# Designing a minibinder for an OmpR/PhoB-type domain protein

The target is an OmpR/PhoB-type domain-containing protein from Eubacteriales, possibly just one domain of it. Its site spans helices and loops, mixing aromatic and aliphatic side chains with positively charged arginines.

Target sequence: MFCRSHASVHRHPNFGKYRKRWRKSWPKRSTGAGSGCPEQYVSGGLTVDFDKRLVRVDGKDIHLTQIEYKIVAFLARNPGRVMTYDAIMIHVWGPYLTADNKILRVNMANIRRKLEKNPAEPQYIQTEIGVGYRIAEEDI

The binder has 65 residues in three helices.

Starting sequence: MDEKEEVLAFFRKEAEKLKKRRKNGGSVSDQEIEAFYIAMMSYAYENNMEELLDEVDKIFDKILA

Here is the predicted structure of the unmutated complex.
């Protein structure tokens, strides 16, 4: 089970009005007991622990830079959903965003070298050409 | 300008770009709109700026109008 917005985002003309109601169910970051939000993402050998900011592949700790972790975690909180290049860049860099996505491409290449057995044929993080990136859905 | 106002100004600028693309006959998919919303909300949440979420909703509403 992945933890991102708990409410379904419906495709309809008045999306904004409906999202306000489901936004109030947005998971609290750390409520301890009573949280409905999983603290981990798990898909095959890839594990992301959001509380500890730790990533493992096949049981081995993987060192990611702060930027690399932010990218992976953003995708892992939205498994199976294509996150556009712009969305990832806004999330990671916010107001400090540069004009093009070259820095994202460089970071993704480094991420794939660290996470994928074969970066040219990735199993965890797929490119949707011209759109963005998508991380594999969780096993559970 | 404090950090939170800087963030909102940035979000408004990005939202206006998207709105113009949408209105000028540009192709803007529902997927792109949803990802933009998620990015703003996630940024605010991850940076401990949850008090901005209502204003983010207002910014997003202007894209959909």
């Amino acid at each position: 089970m992945f933890c991102r917005s708990h409410a379904s985002v419906h495709r309809h003309p008045n999306f904004g009005k409906y999202r306000k109601r489901w936004r109030k169910s947005w998971p609290k970051r750390s409520t301890g007991a009573g949280s409905g939000c999983p603290e981990q993402y798990v898909s095959g050998g890839l594990t992301v622990d959001f509380d500890k900011r730790l990533v493992r592949v096949d049981g081995k700790d993987i060192h990611l830079t702060q930027i690399e972790y932010k990218i992976v975690a953003f995708l892992a909180r939205n498994p199976g959903r294509v996150m556009t290049y712009d969305a990832i860049m806004i999330h990671v860099w916010g107001p400090y965003l540069t004009a093009d996505n070259k820095i994202l491409r460089v970071n993704m290449a480094n991420i794939r070298r660290k996470l994928e057995k074969n970066p040219a044929e990735p199993q965890y993080i797929q490119t949707e050409i011209g759109v963005g990136y998508r991380i594999a859905e969780e096993d559970i | 300008m404090d950090e939170k106002e800087e963030v909102l100004a940035f979000f408004r600028k990005e939202a206006e770009k998207l709105k113009k693309r949408r209105k000028n006959g540009g192709s803007v998919s529902d997927q792109e709109i949803e990802a933009f919303y998620i990015a703003m909300m996630s940024y605010a949440y991850e940076n401990n700026m949850e008090e901005l979420l209502d204003e983010v909703d207002k910014i997003f509403d202007k894209i959909l109008a």

All structures and binding outcomes here come from computation, not from experiment. Each trial mutates the current lead, the best binder so far, and is compared with it.

## Helices 2 and 3 along the target's tryptophans and arginines

Q: In trial 1, is E46Y+L53Q+V56Y an upgrade?

A: No, it is a large predicted downgrade. Binder Glu46 forms a salt bridge with target Arg77, whereas the neutral tyrosine lies against target Trp26 and His91. Binder position 53 moves from target Arg23 to Trp22, and position 56 finds no lasting partner in either form. The binder shifts, and its Asp54 loses a salt bridge to target Arg23. Lost charge pairs may contribute, although a new one forms elsewhere. The starting design remains the current lead.

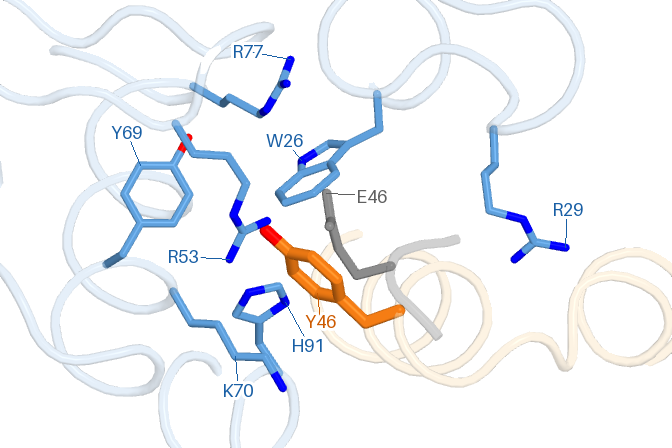
E46Y is shown near target Trp26, Arg77 and His91, with the old side chain gray, the new one orange and target residues blue. Dashes in these pictures mark polar contacts in a single prediction; the text goes by what most predictions agree on, which may be fewer bonds.

Q: In trial 2, what happens to binding when the binder carries M41P+Y45F+E46D?

A: Binding probably deteriorates. Binder Pro41 touches target Trp22 instead of Arg23, and proline may strain helix 2. Binder Phe45 packs broadly but lacks tyrosine's hydrogen bond to the backbone of target Pro27, while the shorter Asp46 gives up the salt bridge to target Arg77. Any of these could matter, and none is kept.

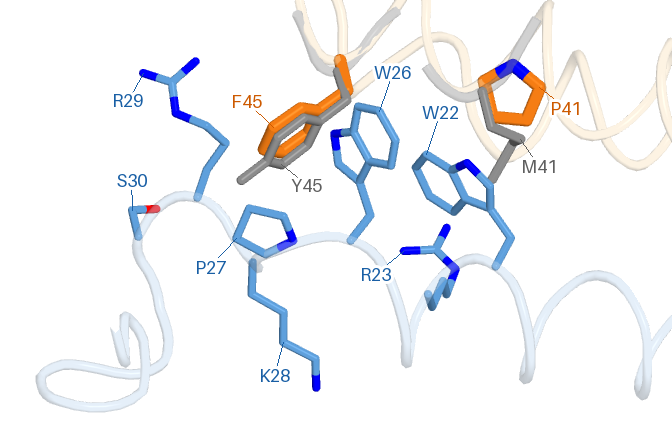
Y45F and M41P appear beside target Trp22, Arg23, Trp26 and Pro27.

Q: In trial 3, is binding diminished in the Y45N variant?

A: Yes, predicted binding is diminished. On helix 2, binder Tyr45 rests on target Trp26 and hydrogen-bonds to the backbone of Pro27. Asparagine does neither, touching target Phe2 instead. The small, neutral amide apparently offers too little in exchange.

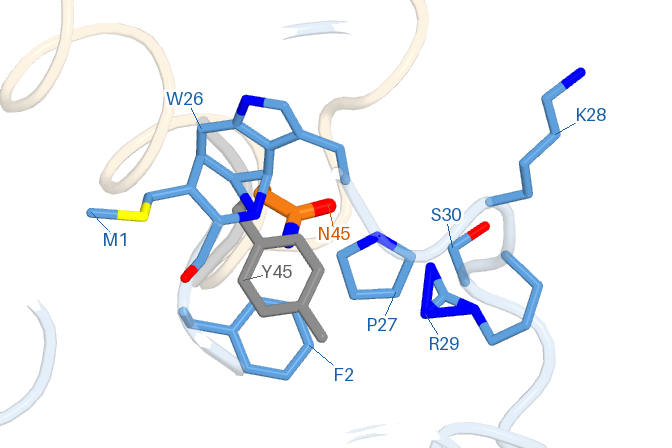
Y45N is drawn with target Phe2, Trp26 and Pro27.

Q: In trial 4, how would Y37P+D61P+L64Q change engagement with the target?

A: It greatly weakens predicted engagement. In the current lead, binder Tyr37 lies against target Arg19 and Trp22, binder Asp61 pairs with that arginine, and binder Leu64 covers target Phe15. The variant cannot be placed reliably, so its contacts are unknown. Prolines in helices 2 and 3 plausibly disrupt backbone hydrogen bonding.

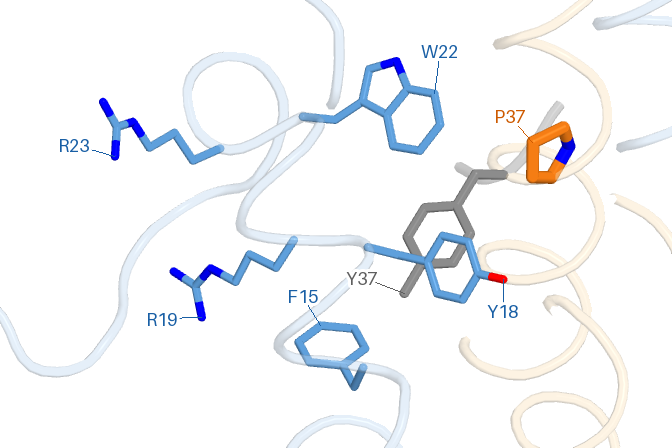
Y37P is shown among target Phe15, Arg19 and Trp22.

## The middle of helix 2

Q: For trial 5, rate F11L+A35I+Y43K: helps, hurts, or neutral?

A: It hurts predicted binding badly. Binder Tyr43 sits against target His91, Gly94 and Pro95. Lysine hydrogen-bonds to the backbone there, but leaves the proline and brings positive charge near target Lys70, which may repel it. Binder Leu11 loses a faint contact with target Ile90, while binder Ile35 reaches beyond target Thr84 to Arg81 and Met83. Added contacts need not mean a better fit.

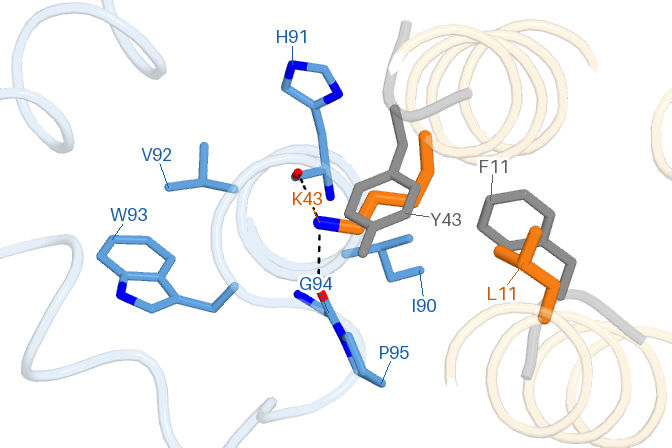
Y43K and F11L appear with target Ile90, His91, Gly94 and Pro95.

Q: In trial 6, is A39F+M41Y+S42H an upgrade?

A: No, it is modelled as a severe downgrade. Binder Ala39 fits against target Ala87 and Ile90, binder Met41 against target Arg23, and binder Ser42 against target Phe74. All three become rings, and no dependable bound arrangement emerges. Crowding where small residues allowed a close approach is a reasonable inference.

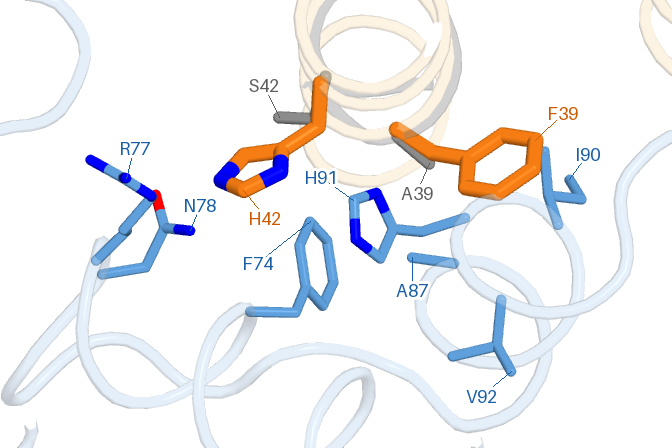
S42H and A39F are laid onto the earlier design's pose near target Phe74, Ala87 and Ile90.

Q: In trial 7, what happens to binding when the binder carries Y37Q?

A: Binding probably worsens. Binder Tyr37 contacts target Arg19 and Trp22; glutamine stays on the arginine and adds a hydrogen bond, but loses the tryptophan. Binder Phe60 also leaves target Phe15. The ring's broad surface seems worth more than the new bond and some packing gained elsewhere.

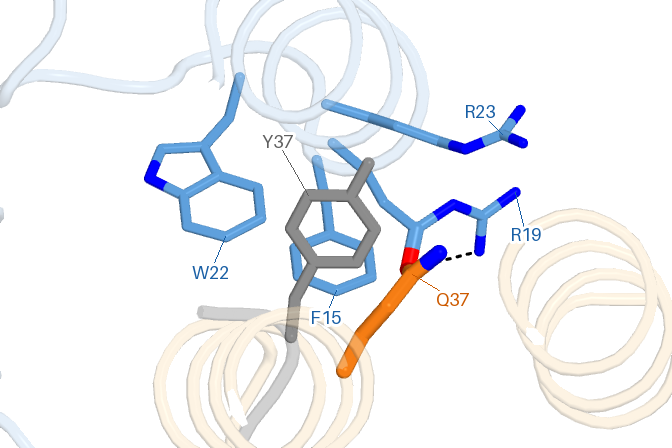
Y37Q is drawn beside target Phe15, Arg19 and Trp22.

## The binder's acidic side chains

Q: In trial 8, is binding diminished in the D54Y variant?

A: Yes, it is predicted to fall sharply. Binder Asp54, on helix 3, forms a salt bridge with target Arg23. Tyrosine removes the charge and adds bulk, and the binder's placement becomes uncertain. Either change could be responsible.

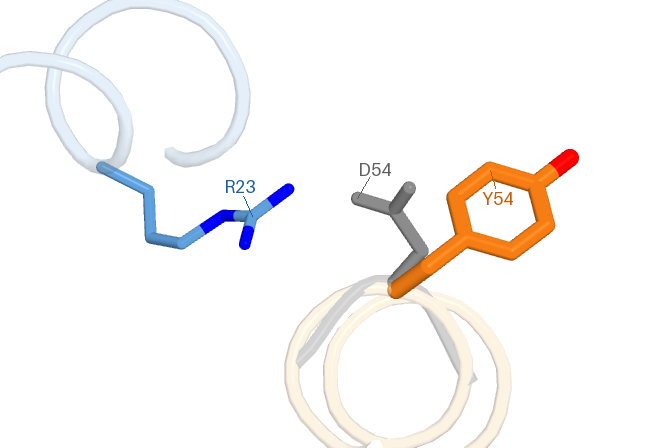
D54Y is overlaid on the earlier design's pose beside target Arg23.

Q: In trial 9, how would E32D+E46L+D61H change engagement?

A: It is expected to weaken engagement greatly. Binder Glu46 and Asp61 pair with target Arg77 and Arg19, respectively, and both lose their negative charge. Binder Glu32, which rests on target Thr84 near the like-charged Asp86, is shortened but stays acidic. Without a trustworthy structure for the variant, lost attraction to the arginines is only a likely explanation.

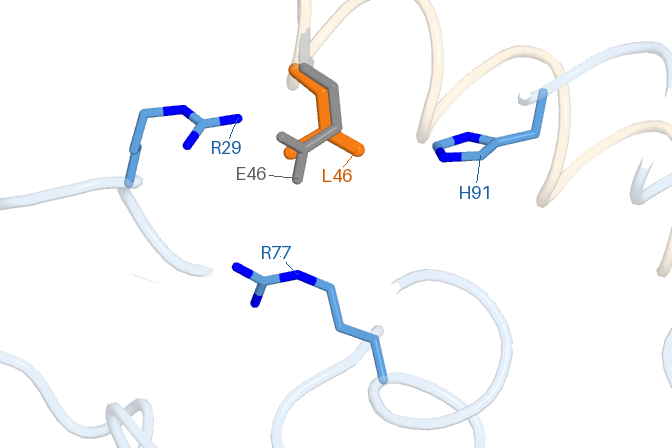
E46L is placed on the earlier design's pose near target Arg29, Arg77 and His91.

Q: For trial 10, rate F11L+E32K+L53F: helps, hurts, or neutral?

A: It hurts computed binding by a wide margin. Binder Phe53 keeps leucine's contact with target Arg23 and adds Trp26. However, binder Lys32 only grazes target Thr84, where glutamate packed, and binder Leu11 loses touch with target Ile90. Neighbouring binder Phe10 also leaves target Gly94. These modest changes do not readily explain so large a drop.

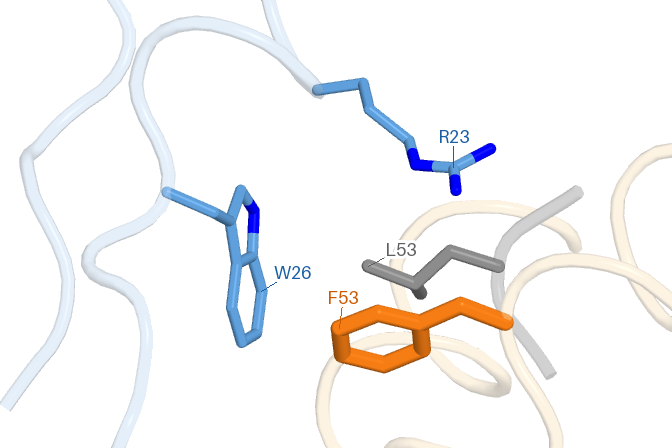
L53F is shown with target Arg23 and Trp26.

Q: In trial 11, is D54T an upgrade?

A: No, it is a steep predicted downgrade. The salt bridge from binder Asp54 to target Arg23 gives way to a glancing contact, and the binder shifts. Threonine is close to aspartate in size yet fares poorly, as tyrosine does, which points to lost charge as the shared cause. The starting design is still the current lead.

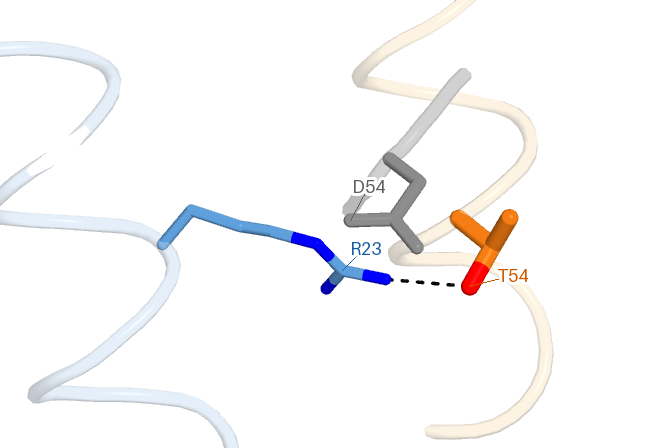
D54T appears next to target Arg23.

## Helix 1 and the target's Pro95 loop

Q: In trial 12, what happens to binding when the binder carries E6I?

A: Binding probably improves. Binder Glu6 only brushes target Pro95 and Tyr96, whereas isoleucine settles against the proline. A nonpolar side chain likely suits that hydrocarbon ring better than a carboxylate does. Elsewhere, binder Glu3 and Glu34 gain hydrogen bonds to target Tyr96 and His12, respectively. E6I is carried forward into the current lead.

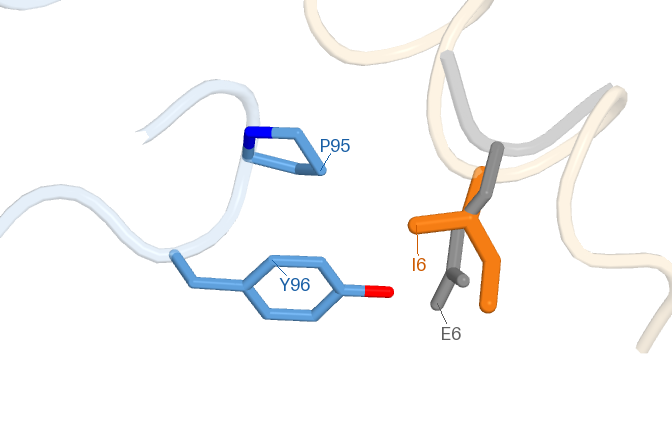
E6I is drawn with target Pro95 and Tyr96.

## Helix 2 around target Thr84, and neighbouring helix 3

Q: In trial 13, is binding diminished in the D30L+A35V+S42L variant?

A: Yes, modelled binding is greatly diminished. In the current lead, binder Asp30 touches target His12, binder Ala35 skims target Met83, Thr84 and Ala87, and binder Ser42 hydrogen-bonds to target His91. Leucine cannot make that side-chain bond, and the larger residues may crowd the interface. No reliable complex is available to confirm this, and the mutations are dropped.

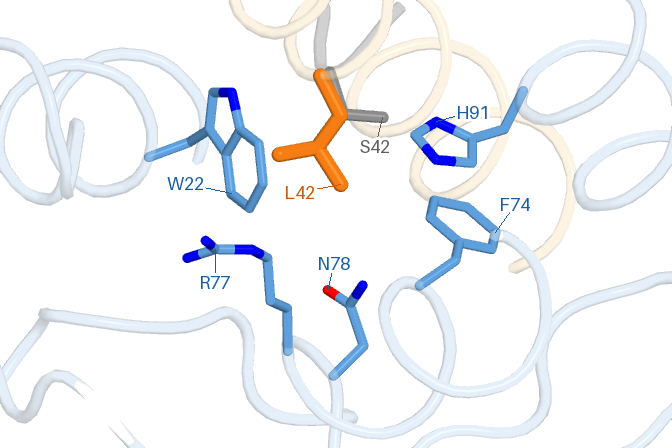
S42L is laid onto the earlier design's pose among target Trp22, Phe74 and His91.

Q: In trial 14, how would A35E+M41K+E50Q change engagement?

A: It strongly weakens predicted engagement. Binder Glu35 turns alanine's light contacts into packing on target Met83 and a hydrogen bond to Thr84. Binder Lys41 keeps methionine's contact with target Trp22 but leaves Arg23, and binder Gln50 forfeits a salt bridge to target Arg29. Adding positive charge and removing negative charge near these arginines may outweigh the gains.

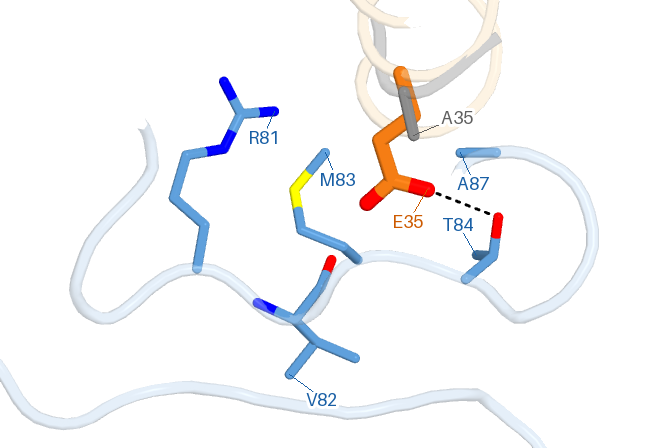
A35E is shown near target Met83, Thr84 and Ala87.

Q: For trial 15, rate F36I+Y45E+L53S: helps, hurts, or neutral?

A: It helps predicted binding. Binder Ile36 keeps phenylalanine's contacts with target Asp86 and Ile90 and adds Ala87. Binder position 45 leaves target Trp26 and Lys28 to lie against Trp22 and form a salt bridge with Arg23. Binder position 53 stays marginal, grazing target Arg19 instead of Arg23. The binder shifts, shedding some contacts with target His12 and Phe15. Glutamate's charge may repay the loss of tyrosine as asparagine could not, but no mutation is isolated here. All three join E6I in the current lead.

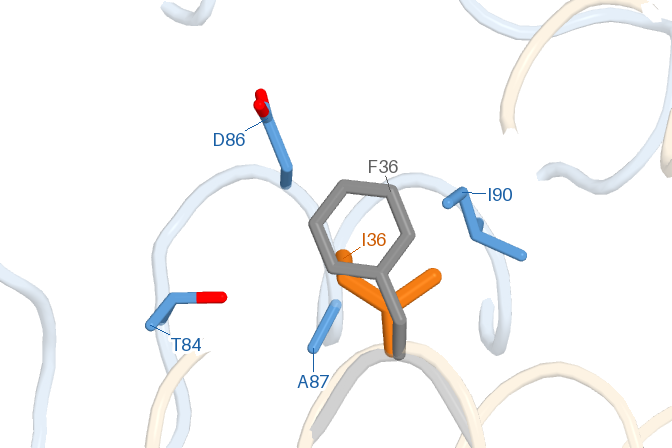
F36I appears beside target Asp86, Ala87 and Ile90.

Q: In trial 16, is S53Q an upgrade?

A: No, the prediction is more of a sidegrade. Binder Ser53 scarcely reaches target Arg19, while the longer glutamine rests on target Trp22, and binder Met41 picks up the arginine. These contacts seem to bring little net benefit, so serine stays.

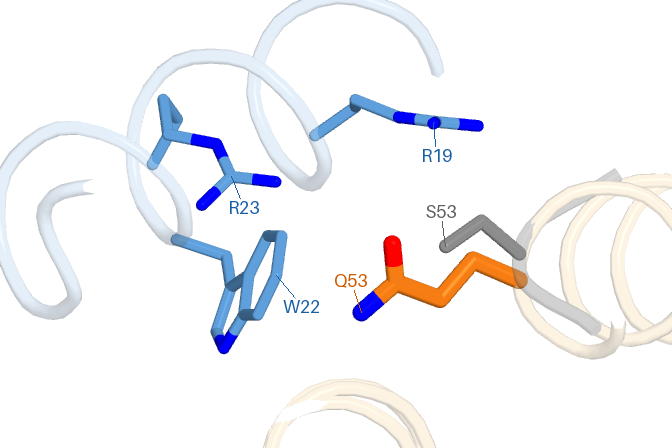
S53Q is drawn with target Arg19, Trp22 and Arg23.

Q: In trial 17, what happens to binding when the binder carries F11M+E34L+A39V?

A: Binding probably deteriorates severely. Binder Glu34 forms salt bridges with target Arg21 and Arg81, which leucine cannot replace. Binder Ala39 nestles against target Ala87, Ile90 and His91, where branched valine may not fit, while binder Phe11 only skims Ile90. The variant has no credible placement, so the causes remain inferred. The current lead is unchanged.

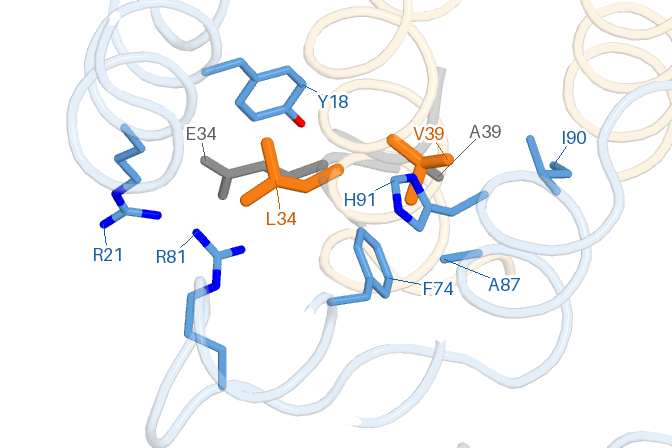
E34L and A39V are overlaid on the earlier design's pose near target Arg21, Arg81, Ala87 and Ile90.

## The whole interface

The best design carries E6I+F36I+Y45E+L53S and is predicted to bind far better than the start.

Final sequence: MDEKEIVLAFFRKEAEKLKKRRKNGGSVSDQEIEAIYIAMMSYAEENNMEELSDEVDKIFDKILA

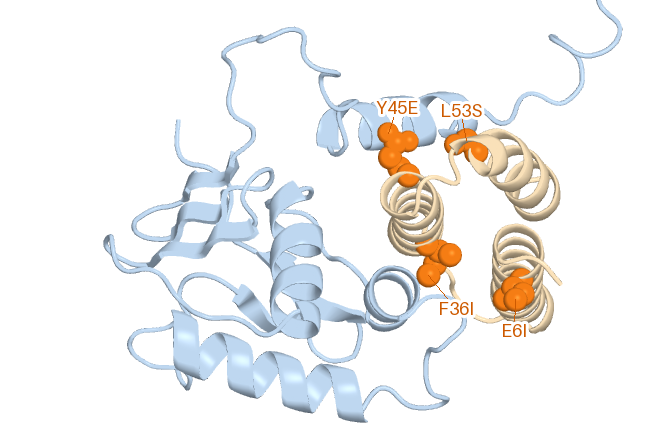
The final complex shows the target in pale blue and the binder in pale orange, with side chains that differ from the start as orange spheres.

The predictions favor nonpolar coverage of the target from Ala87 to Leu97. Binder Ile6, Val7, Phe10 and Tyr43 gather around target Pro95, while binder Ile36, Ala39 and Met40 meet target Ile90. Binder Tyr37, Ile38 and Met41 cover the patch around target Tyr18 and Trp22, with tyrosine preferred over glutamine at 37. Small residues appear suitable at binder positions 35, 39 and 42, though that evidence comes only from combined mutations.

They also favor acidic side chains facing the target's arginines: binder Glu34 with target Arg21 and Arg81, binder Glu45 with target Arg23, and binder Asp54 and Asp57 with target Arg19 in the final arrangement. Asp54 has the most direct support, while binder position 53 accepts serine or glutamine. The predictions argue against neutralizing those acids and, less directly, against prolines in the contact helices, lysines near the target's positive charges, and extra bulk where helix 2 lies close to the target.